A binder at this site has to solve a mixed chemical problem. The target, a J domain-containing protein from Betaproteobacteria, presents a largely helical surface where nonpolar side chains lie next to polar and charged ones. A nanobody must cover the former while leaving the latter with hydrogen-bond partners or access to water.

Target sequence: MTDYYQTLGVLDQASDVVIHSAYQALSKHHQHILQDSTTSLVEQNQARLDLQAIEQAYQILGDPIKRKEYDSARNHNPYELGKKFGKFFSKFKN

Starting nanobody: QVQLVESGGGLVQAGGSLRLSCAASGSISNVFKMGWYRQAPGKQRELVATITGAGSTNYADSVKGRFTISRDNAKNTVYLQMNSLKPEDTAVYYCRHLLVLAGSVYDYWGQGTQVTVSS

In silico complex, binder last:
């Protein structure tokens, strides 16, 4: 399971401004690698994969509505609760 | 200021194993990517393995199936388990951490640890 906050290297409590700034910095860094003809093919291929992951994370975390939905699902993930205690309880439904 | 310290290098016979460690000193909260690179005498530094903050890994073709990168999130420490070592794995191995802070990307390198594989 991919954690988009970890993908962008930010804390899960980061402000929207911090998330946007991390996205811009990472995108610029990796685009520079892709445009540098002295960079090896292996490193350019790695930068393409990294940029893909950065873009996917930002499509969710860069949208306030999608971020709220992501945070809600992330905080109520039964697997994470069950992993620590071996079971999941839910006393309330919608 | 982050300093990276590698350990675990040494002399080993072909077919043997070593485990490299890279510990970060200083206060860092999240790391975008960590990795291992190596440089043999007279050659350019090459990527060996990387692991992202989310746990995604990637390996050079020459080490796939023999080397495993892993991390300890609580300690910002990255490991390289090297199995089935060959003389051509002989190199100085460097740790790298890539951090995002205050709208900038910071690229830190360790000083390296020697791995020598004898036939």
């Amino acid at each position: 399971m991919t954690d988009y906050y970890q993908t962008l290297g930010v804390l899960d409590q980061a402000s929207d401004v911090v998330i946007h700034s991390a996205y811009q910095a990472l995108s610029k860094h990796h685009q520079h690698i892709l445009q540098d003809s002295t960079t090896s093919l292996v490193e350019q291929n790695q930068a393409r994969l990294d940029l893909q992951a950065i873009e996917q994370a930002y499509q969710i975390l860069g949208d306030p509505i999608k971020r709220k939905e992501y945070d809600s699902a992330r905080n109520h993930n039964p697997y994470e609760l069950g992993k620590k205690f071996g079971k999941f309880f839910s006393k309330f439904k919608n | 200021q982050v300093q990276l310290v590698e350990s675990g290098g040494g002399l080993v016979q072909a077919g043997g194993s070593l485990r490299l460690s890279c510990a970060a000193s200083g206060s860092i909260s999240n790391v975008f990517k960590m990795g291992w690179y190596r440089q043999a005498p007279g050659k350019q530094r090459e990527l060996v393995a990387t692991i992202t903050g989310a746990g995604s890994t990637n390996y050079a073709d020459s080490v796939k199936g023999r080397f495993t990168i892993s991390r300890d999130n609580a300690k910002n420490t990255v490991y390289l388990q090297m199995n089935s070592l060959k003389p051509e794995d002989t190199a100085v191995y460097y740790c790298r951490h890539l951090l995002v802070l205050a709208g900038s990307v910071y690229d830190y390198w360790g000083q390296g640890t020697q791995v020598t594989v004898s036939s």

Numbering is sequential along each chain, not by an antibody scheme. Nothing here is measured in a lab: all structures and outcomes come from computational prediction.

In the starting model, the nanobody's CDR1 puts F32 against target T7, L26, H30, D50 and I54, K33 against target D50, and N30 against target G9 and V10. N58 of CDR2 hydrogen-bonds to target Q46, while V100 and V105 of CDR3 lie along the target helix running through A22 to H29.

All substitutions are in the nanobody. Each variant is built on and compared with the working design, the best so far, and is set aside unless it is predicted to improve on it.

## Variant 1: T50H

T50, in CDR2, only grazes target Q46. Should T50H be adopted, the target is predicted to be held more weakly. The histidine does hydrogen-bond to Q46, so the contacts leave the loss unexplained; the larger ring may fit poorly among its present neighbors.

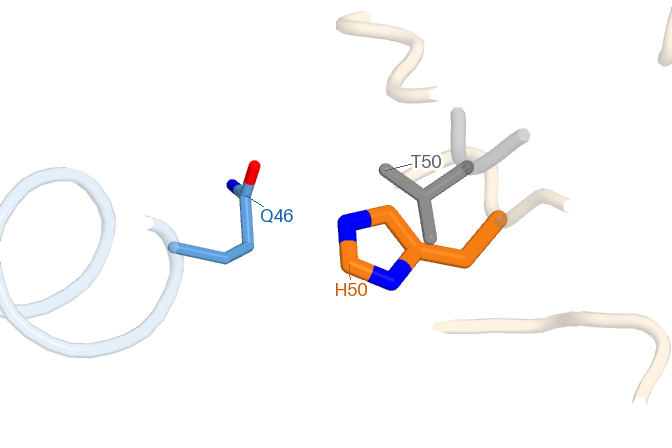
T50H beside target Q46, with the old side chain in gray, the new one in orange and target residues in blue. Here and below, any dashes link polar atoms that lie close in one sampled model; the text follows the consensus of the predictions, so the two can differ.

## Variant 2: A54I

A54, also in CDR2, lightly brushes target T2, D3, Q6 and T7. A54I is flagged as lowering predicted affinity. The model cannot place this variant with confidence, so there are no new contacts to interpret. The branched side chain may be hard to accommodate in the loop as it stands.

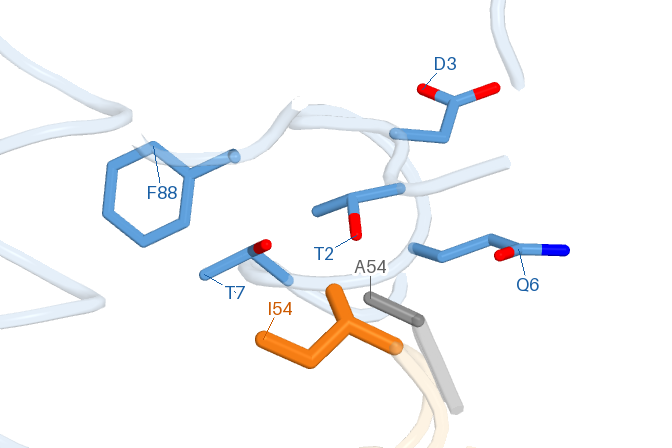
A54I with target T2, D3, Q6 and T7.

## Variant 3: V100I

V100 of CDR3 rests against target A22 and L26. With V100I introduced, predicted affinity falls. Isoleucine keeps both contacts and also reaches target G9. That does not account for the drop, and shows that touching more of the target need not improve a design.

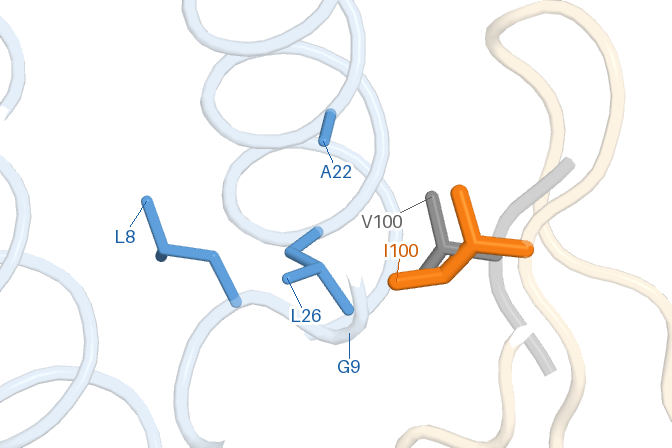
V100I among target L8, G9, A22 and L26.

## Variant 4: K33R and T50M

K33 forms a salt bridge with target D50, and T50 sits at the edge of target Q46. For K33R with T50M, the computed call is worse. No reliable pose emerges. Arginine keeps the charge, but both replacements are larger and may crowd this polar patch; their effects cannot be separated.

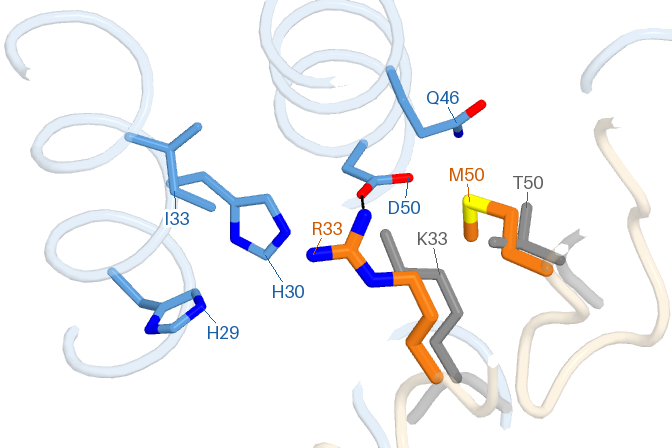
K33R and T50M near target H30, Q46 and D50.

## Variant 5: V105L

V105 of CDR3 lies against target A25, L26 and H29. When V105L is modeled, the complex is stabilized, and this becomes the working design. Leucine meets the same residues, and the nanobody's N30 gains contact with target L11. The longer nonpolar side chain probably fits the helix surface better and may adjust how the whole binder sits.

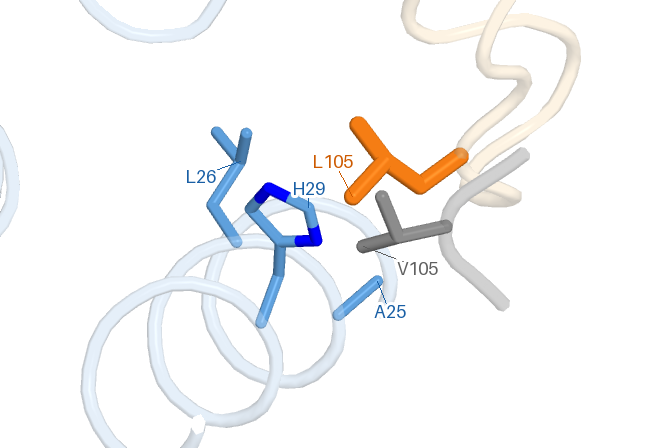
V105L against target A25, L26 and H29.

## Variant 6: F32L

In the working design, F32 nestles among target T7, L8, L26, H30, D50 and I54. Should F32L be adopted, the target is expected to be held far more weakly. The variant has no dependable placement. Leucine is still hydrophobic, which suggests that this pocket needs the size and flat shape of the phenyl ring.

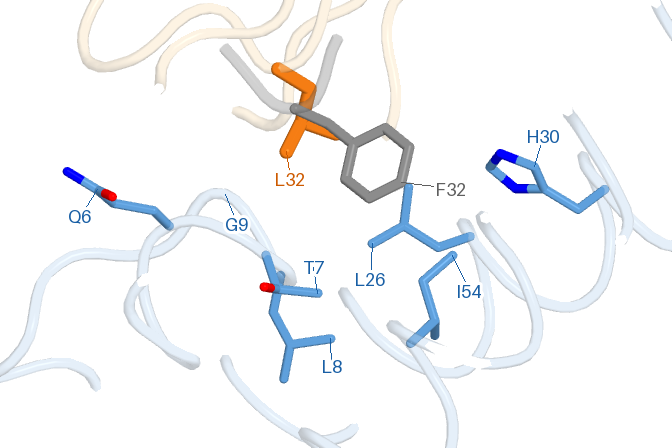
F32L with target T7, L8, L26, H30 and I54.

## Variant 7: I28Y and S29I

In CDR1, I28 has no consistent contact with the target and S29 just skims target L11. I28Y with S29I is flagged for a large drop in predicted affinity. The binding pose becomes uncertain. With so little direct contact to lose, a plausible cause is that the added bulk reshapes the loop carrying N30 and F32.

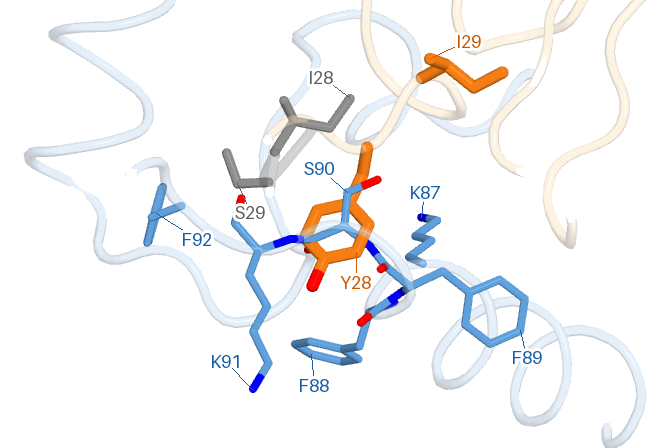
I28Y and S29I, laid onto the earlier design's pose, with target K87 through F92.

## Variant 8: L98D

L98 of CDR3 leans on target H29. With L98D introduced, predicted affinity falls sharply. The model settles on no clear pose. Aspartate removes nonpolar surface and puts a charge where it may be partly shielded from water, a cost that the target's histidine apparently does not repay.

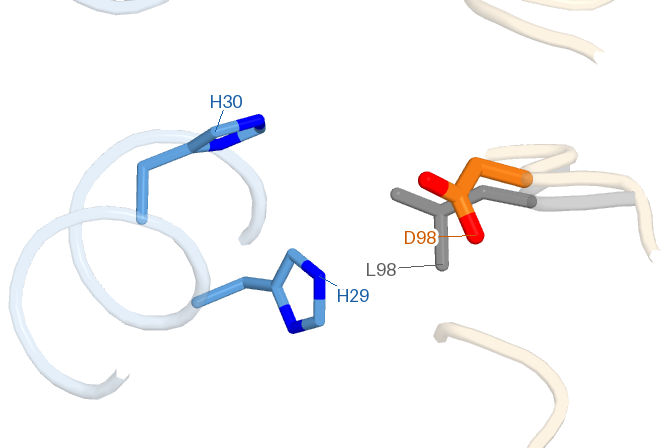
L98D beside target H29 and H30.

## Variant 9: N30I and A102M

N30 lies along the target loop at G9, V10 and L11, while A102 of CDR3 grazes target V18. For N30I with A102M, the computed call is much worse. No trustworthy pose is found. Although these target residues are nonpolar, asparagine's shape or polar amide may matter here, or methionine may simply be too long.

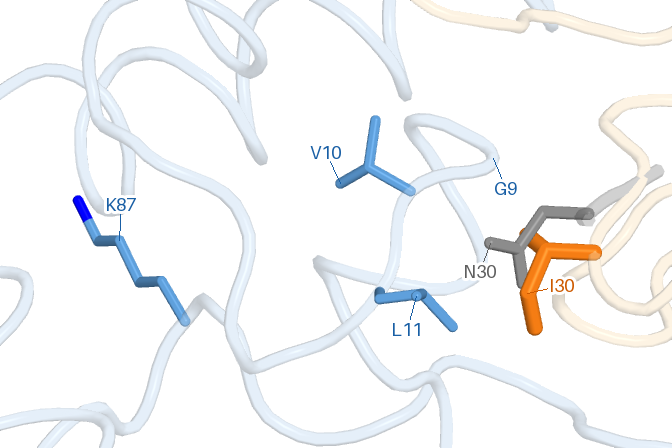
N30I with target G9, V10 and L11.

## Variant 10: F32H and L105V

F32 fills its pocket around target L26 and I54, and L105 covers target A25, L26 and H29. When F32H and L105V are modeled, the complex is strongly destabilized. H32 hydrogen-bonds to the backbone of target T7 but packs against only L26 and I54. V105 retains leucine's partners, while N30 loses target L11. Both substitutions likely contribute, since one thins the pocket's packing and the other undoes an earlier gain.

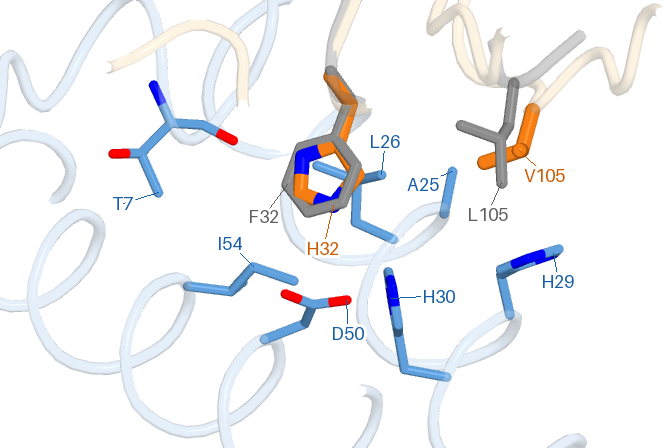
F32H and L105V with target T7, A25, L26, H29 and I54.

## Variant 11: V100I

With leucine at 105, V100 now touches target G9 as well as A22 and L26. Should V100I be adopted here, the target is predicted to be held more tightly, and it joins the working design. Isoleucine has the same partners, but the nanobody's G103 gains a backbone-to-backbone hydrogen bond with target A22, and L105 lets go of target A25. Only position 105 distinguishes this from variant 3, so the two side chains probably set the seating of CDR3 together.

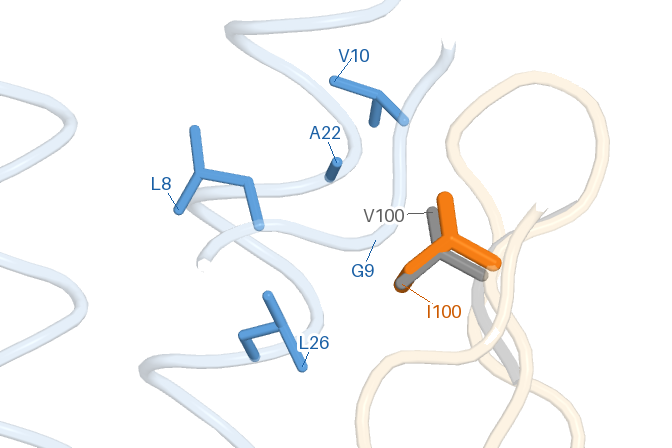
V100I among target G9, V10, A22 and L26.

## Variant 12: T50H and A54I

T50 makes only glancing contact with target Q46, as does A54 with target Q6 and T7. T50H with A54I is flagged for a steep decline in predicted affinity. H50 rests on Q46 without a hydrogen bond, and I54 meets target T2 and Q6. These added contacts do not explain the result, though each substitution was also unfavorable alone.

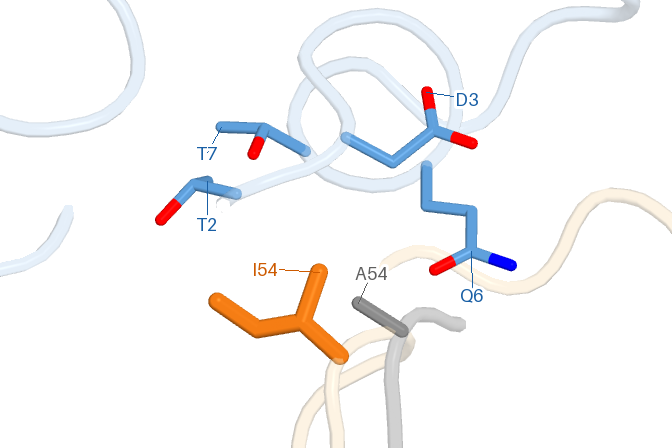
A54I near target T2, D3, Q6 and T7.

## Variant 13: N30A and G53E

N30 now packs against target L11, and G53 of CDR2 skims target Q6. With N30A and G53E introduced, predicted affinity drops a long way. The placement is too uncertain to read. Alanine may give up the loop contact, while glutamate adds bulk and charge where glycine may be needed for a tight turn.

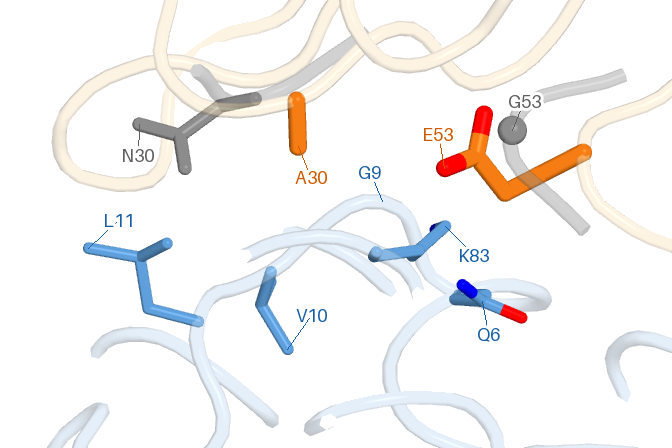
N30A and G53E with target Q6, G9, V10 and L11.

## Variant 14: K33R and G53Y

K33 pairs with target D50, and G53 lies just within reach of target Q6. For K33R with G53Y, the computed call is far worse. The model offers no credible pose. Each position has now fared badly twice with a larger side chain, which hints at limited room, but neither has been changed alone.

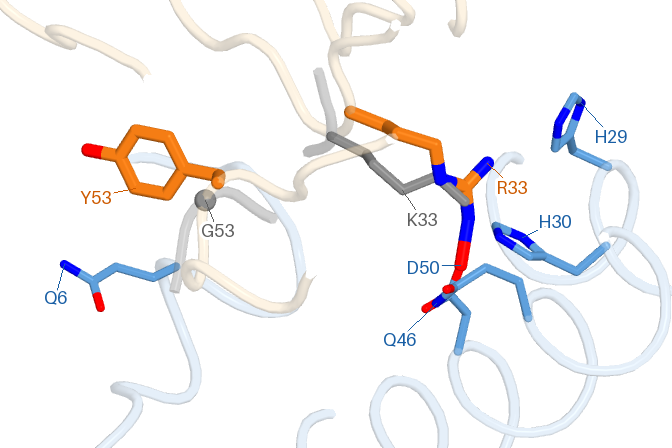
K33R and G53Y with target Q6, H30, Q46 and D50.

## Variant 15: V31A and G103D

V31 of CDR1 brushes target Q6 and G9, and G103 hydrogen-bonds to target A22 backbone to backbone. When V31A and G103D are modeled, the complex is greatly destabilized. A31 keeps the same faint contacts and L105 regains target A25, but D103 loses the hydrogen bond and merely grazes target S21. Glycine probably lets the CDR3 backbone approach the helix, although V31A may share the blame.

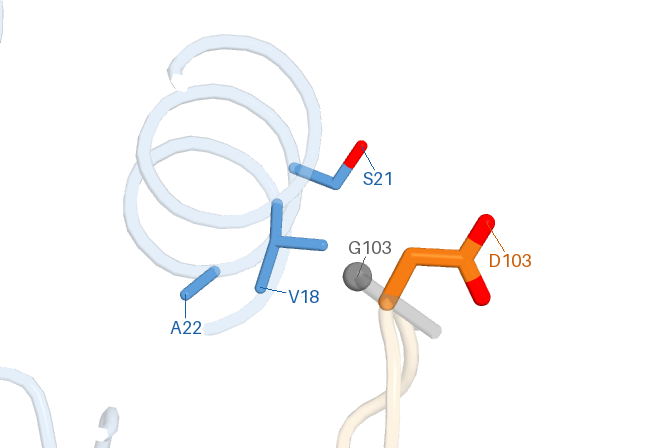
G103D beside target V18, S21 and A22.

## Variant 16: K33S and T50H

K33 still holds its salt bridge to target D50, and T50 hardly reaches target Q46. Should K33S and T50H be adopted, the target is expected to be held more tightly, and both enter the working design. S33 has no lasting target contact, H50 both packs against and hydrogen-bonds to Q46, and the nanobody's framework residue L47 gains target V42. T50H was unfavorable whenever lysine remained, so serine may make room for the ring. K33S alone is untested, but the salt bridge appears dispensable in this combination.

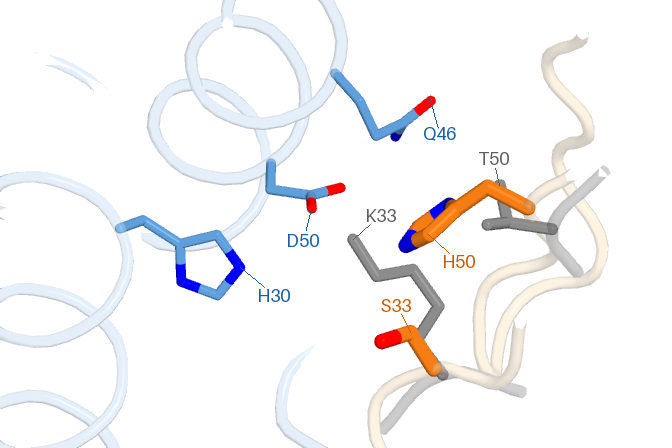
T50H and K33S with target H30, Q46 and D50.

## Variant 17: F32R and A102G

F32 remains enclosed by target T7, L8, L26, H30, D50 and I54, with A102 at the fringe of target V18. F32R with A102G is flagged for a large loss of predicted affinity. No well-defined pose results. Arginine could in principle pair with D50, but burying its charge among leucines and isoleucine is likely costly. Glycine may also loosen CDR3.

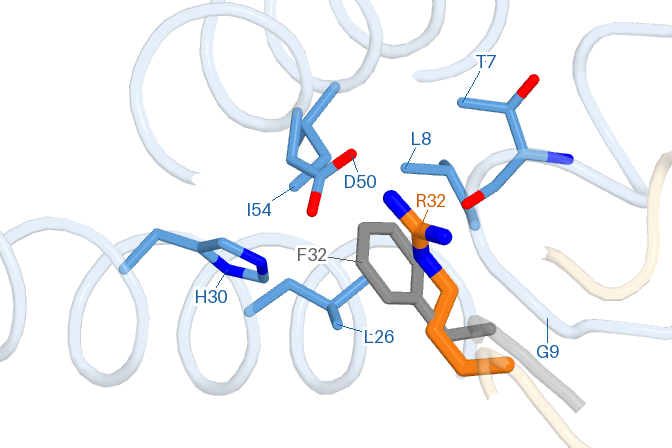
F32R among target T7, L8, L26, H30, D50 and I54.

## Variant 18: N30L and L105F

N30 contacts target G9, V10 and L11, and L105 sits on target L26 and H29. With N30L and L105F introduced, predicted affinity falls steeply. The model cannot position the binder reliably. Phenylalanine may overfill a space that suits leucine, or losing asparagine may unsettle CDR1; the pair does not tell these apart.

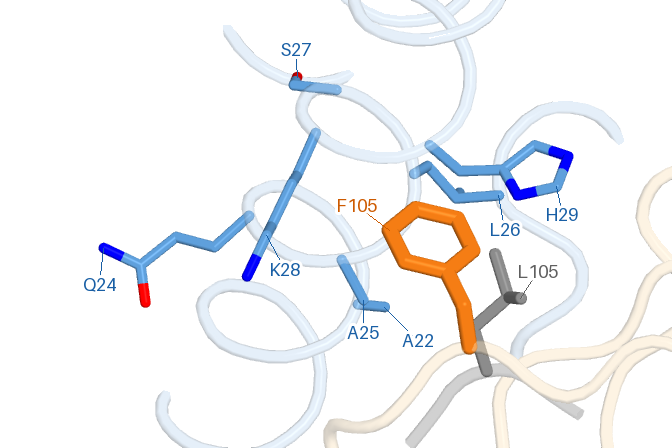
L105F, laid onto the earlier design's pose, with target A25, L26 and H29.

## Variant 19: M34T and A54I

M34 of CDR1 makes no persistent target contact, and A54 lightly touches target T2, Q6 and T7. For M34T with A54I, the computed call is better, and both are carried forward. I54 packs against Q6 and T7, T34 stays off the target, and I100 loses target G9. Since A54I was unfavorable twice before, T34 or the earlier changes at 33 and 50 may let CDR2 accommodate it. Neither substitution can take the credit alone.

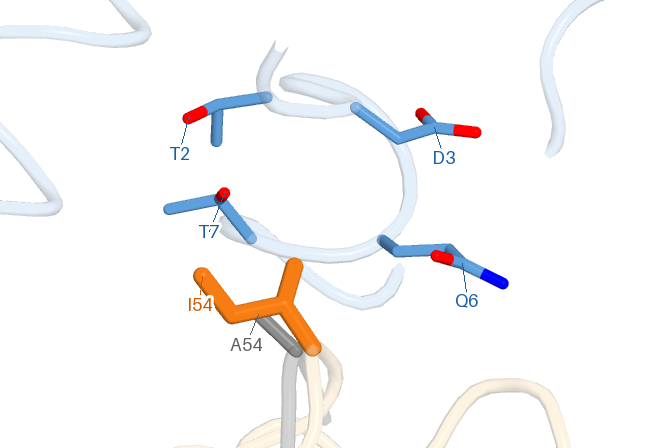
A54I against target T2, D3, Q6 and T7.

## What the target wants

The best design overall is variant 19, carrying K33S, M34T, T50H, A54I, V100I and V105L. Its interface is modeled with confidence, and it is predicted to be far better than the start.

Final nanobody: QVQLVESGGGLVQAGGSLRLSCAASGSISNVFSTGWYRQAPGKQRELVAHITGIGSTNYADSVKGRFTISRDNAKNTVYLQMNSLKPEDTAVYYCRHLLILAGSLYDYWGQGTQVTVSS

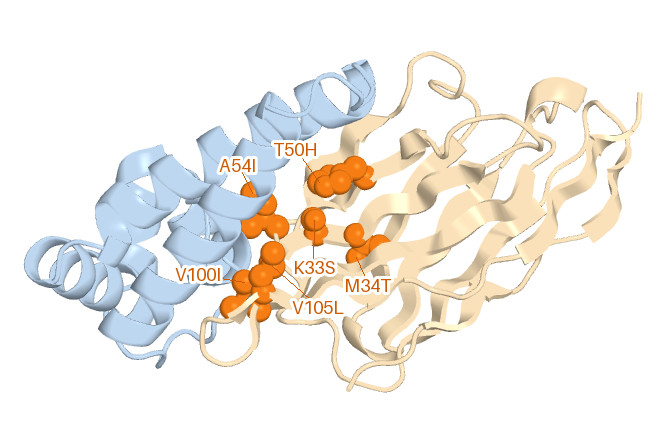
The whole final complex, with the target in pale blue, the nanobody in pale orange and side chains that differ from the start as orange spheres.

The predictions favor phenylalanine at nanobody position 32, filling the pocket of target T7, L8, L26, H30, D50 and I54. Along the helix from target A22 to H29, they favor medium-sized aliphatic side chains: L98, and I100 together with L105. Glycine at 103 preserves a backbone hydrogen bond to target A22. Asparagine is the safest choice at 30, beside target L11, though it was only ever replaced alongside another residue.

At target Q46, the predictions favor hydrogen bonds from the nanobody's N58 and H50, the latter accompanied by a small serine at 33. Framework residues L47 and A60 add nonpolar cover over target V42. Isoleucine at 54 suits target Q6 and T7, but is favored only in the design that also has S33, T34 and H50.

Designs fare poorly in the models with a smaller, polar or charged residue at 32, or with aspartate at 98. On the weaker evidence of paired substitutions, it is also best to avoid arginine at 33, replacing glycine at 53 or 103, added bulk at 28 and 29, and phenylalanine at 105. Above all, the predictions favor side chains that fit with their neighbors, since V100I, T50H and A54I each lose in one setting and belong to an improvement in another.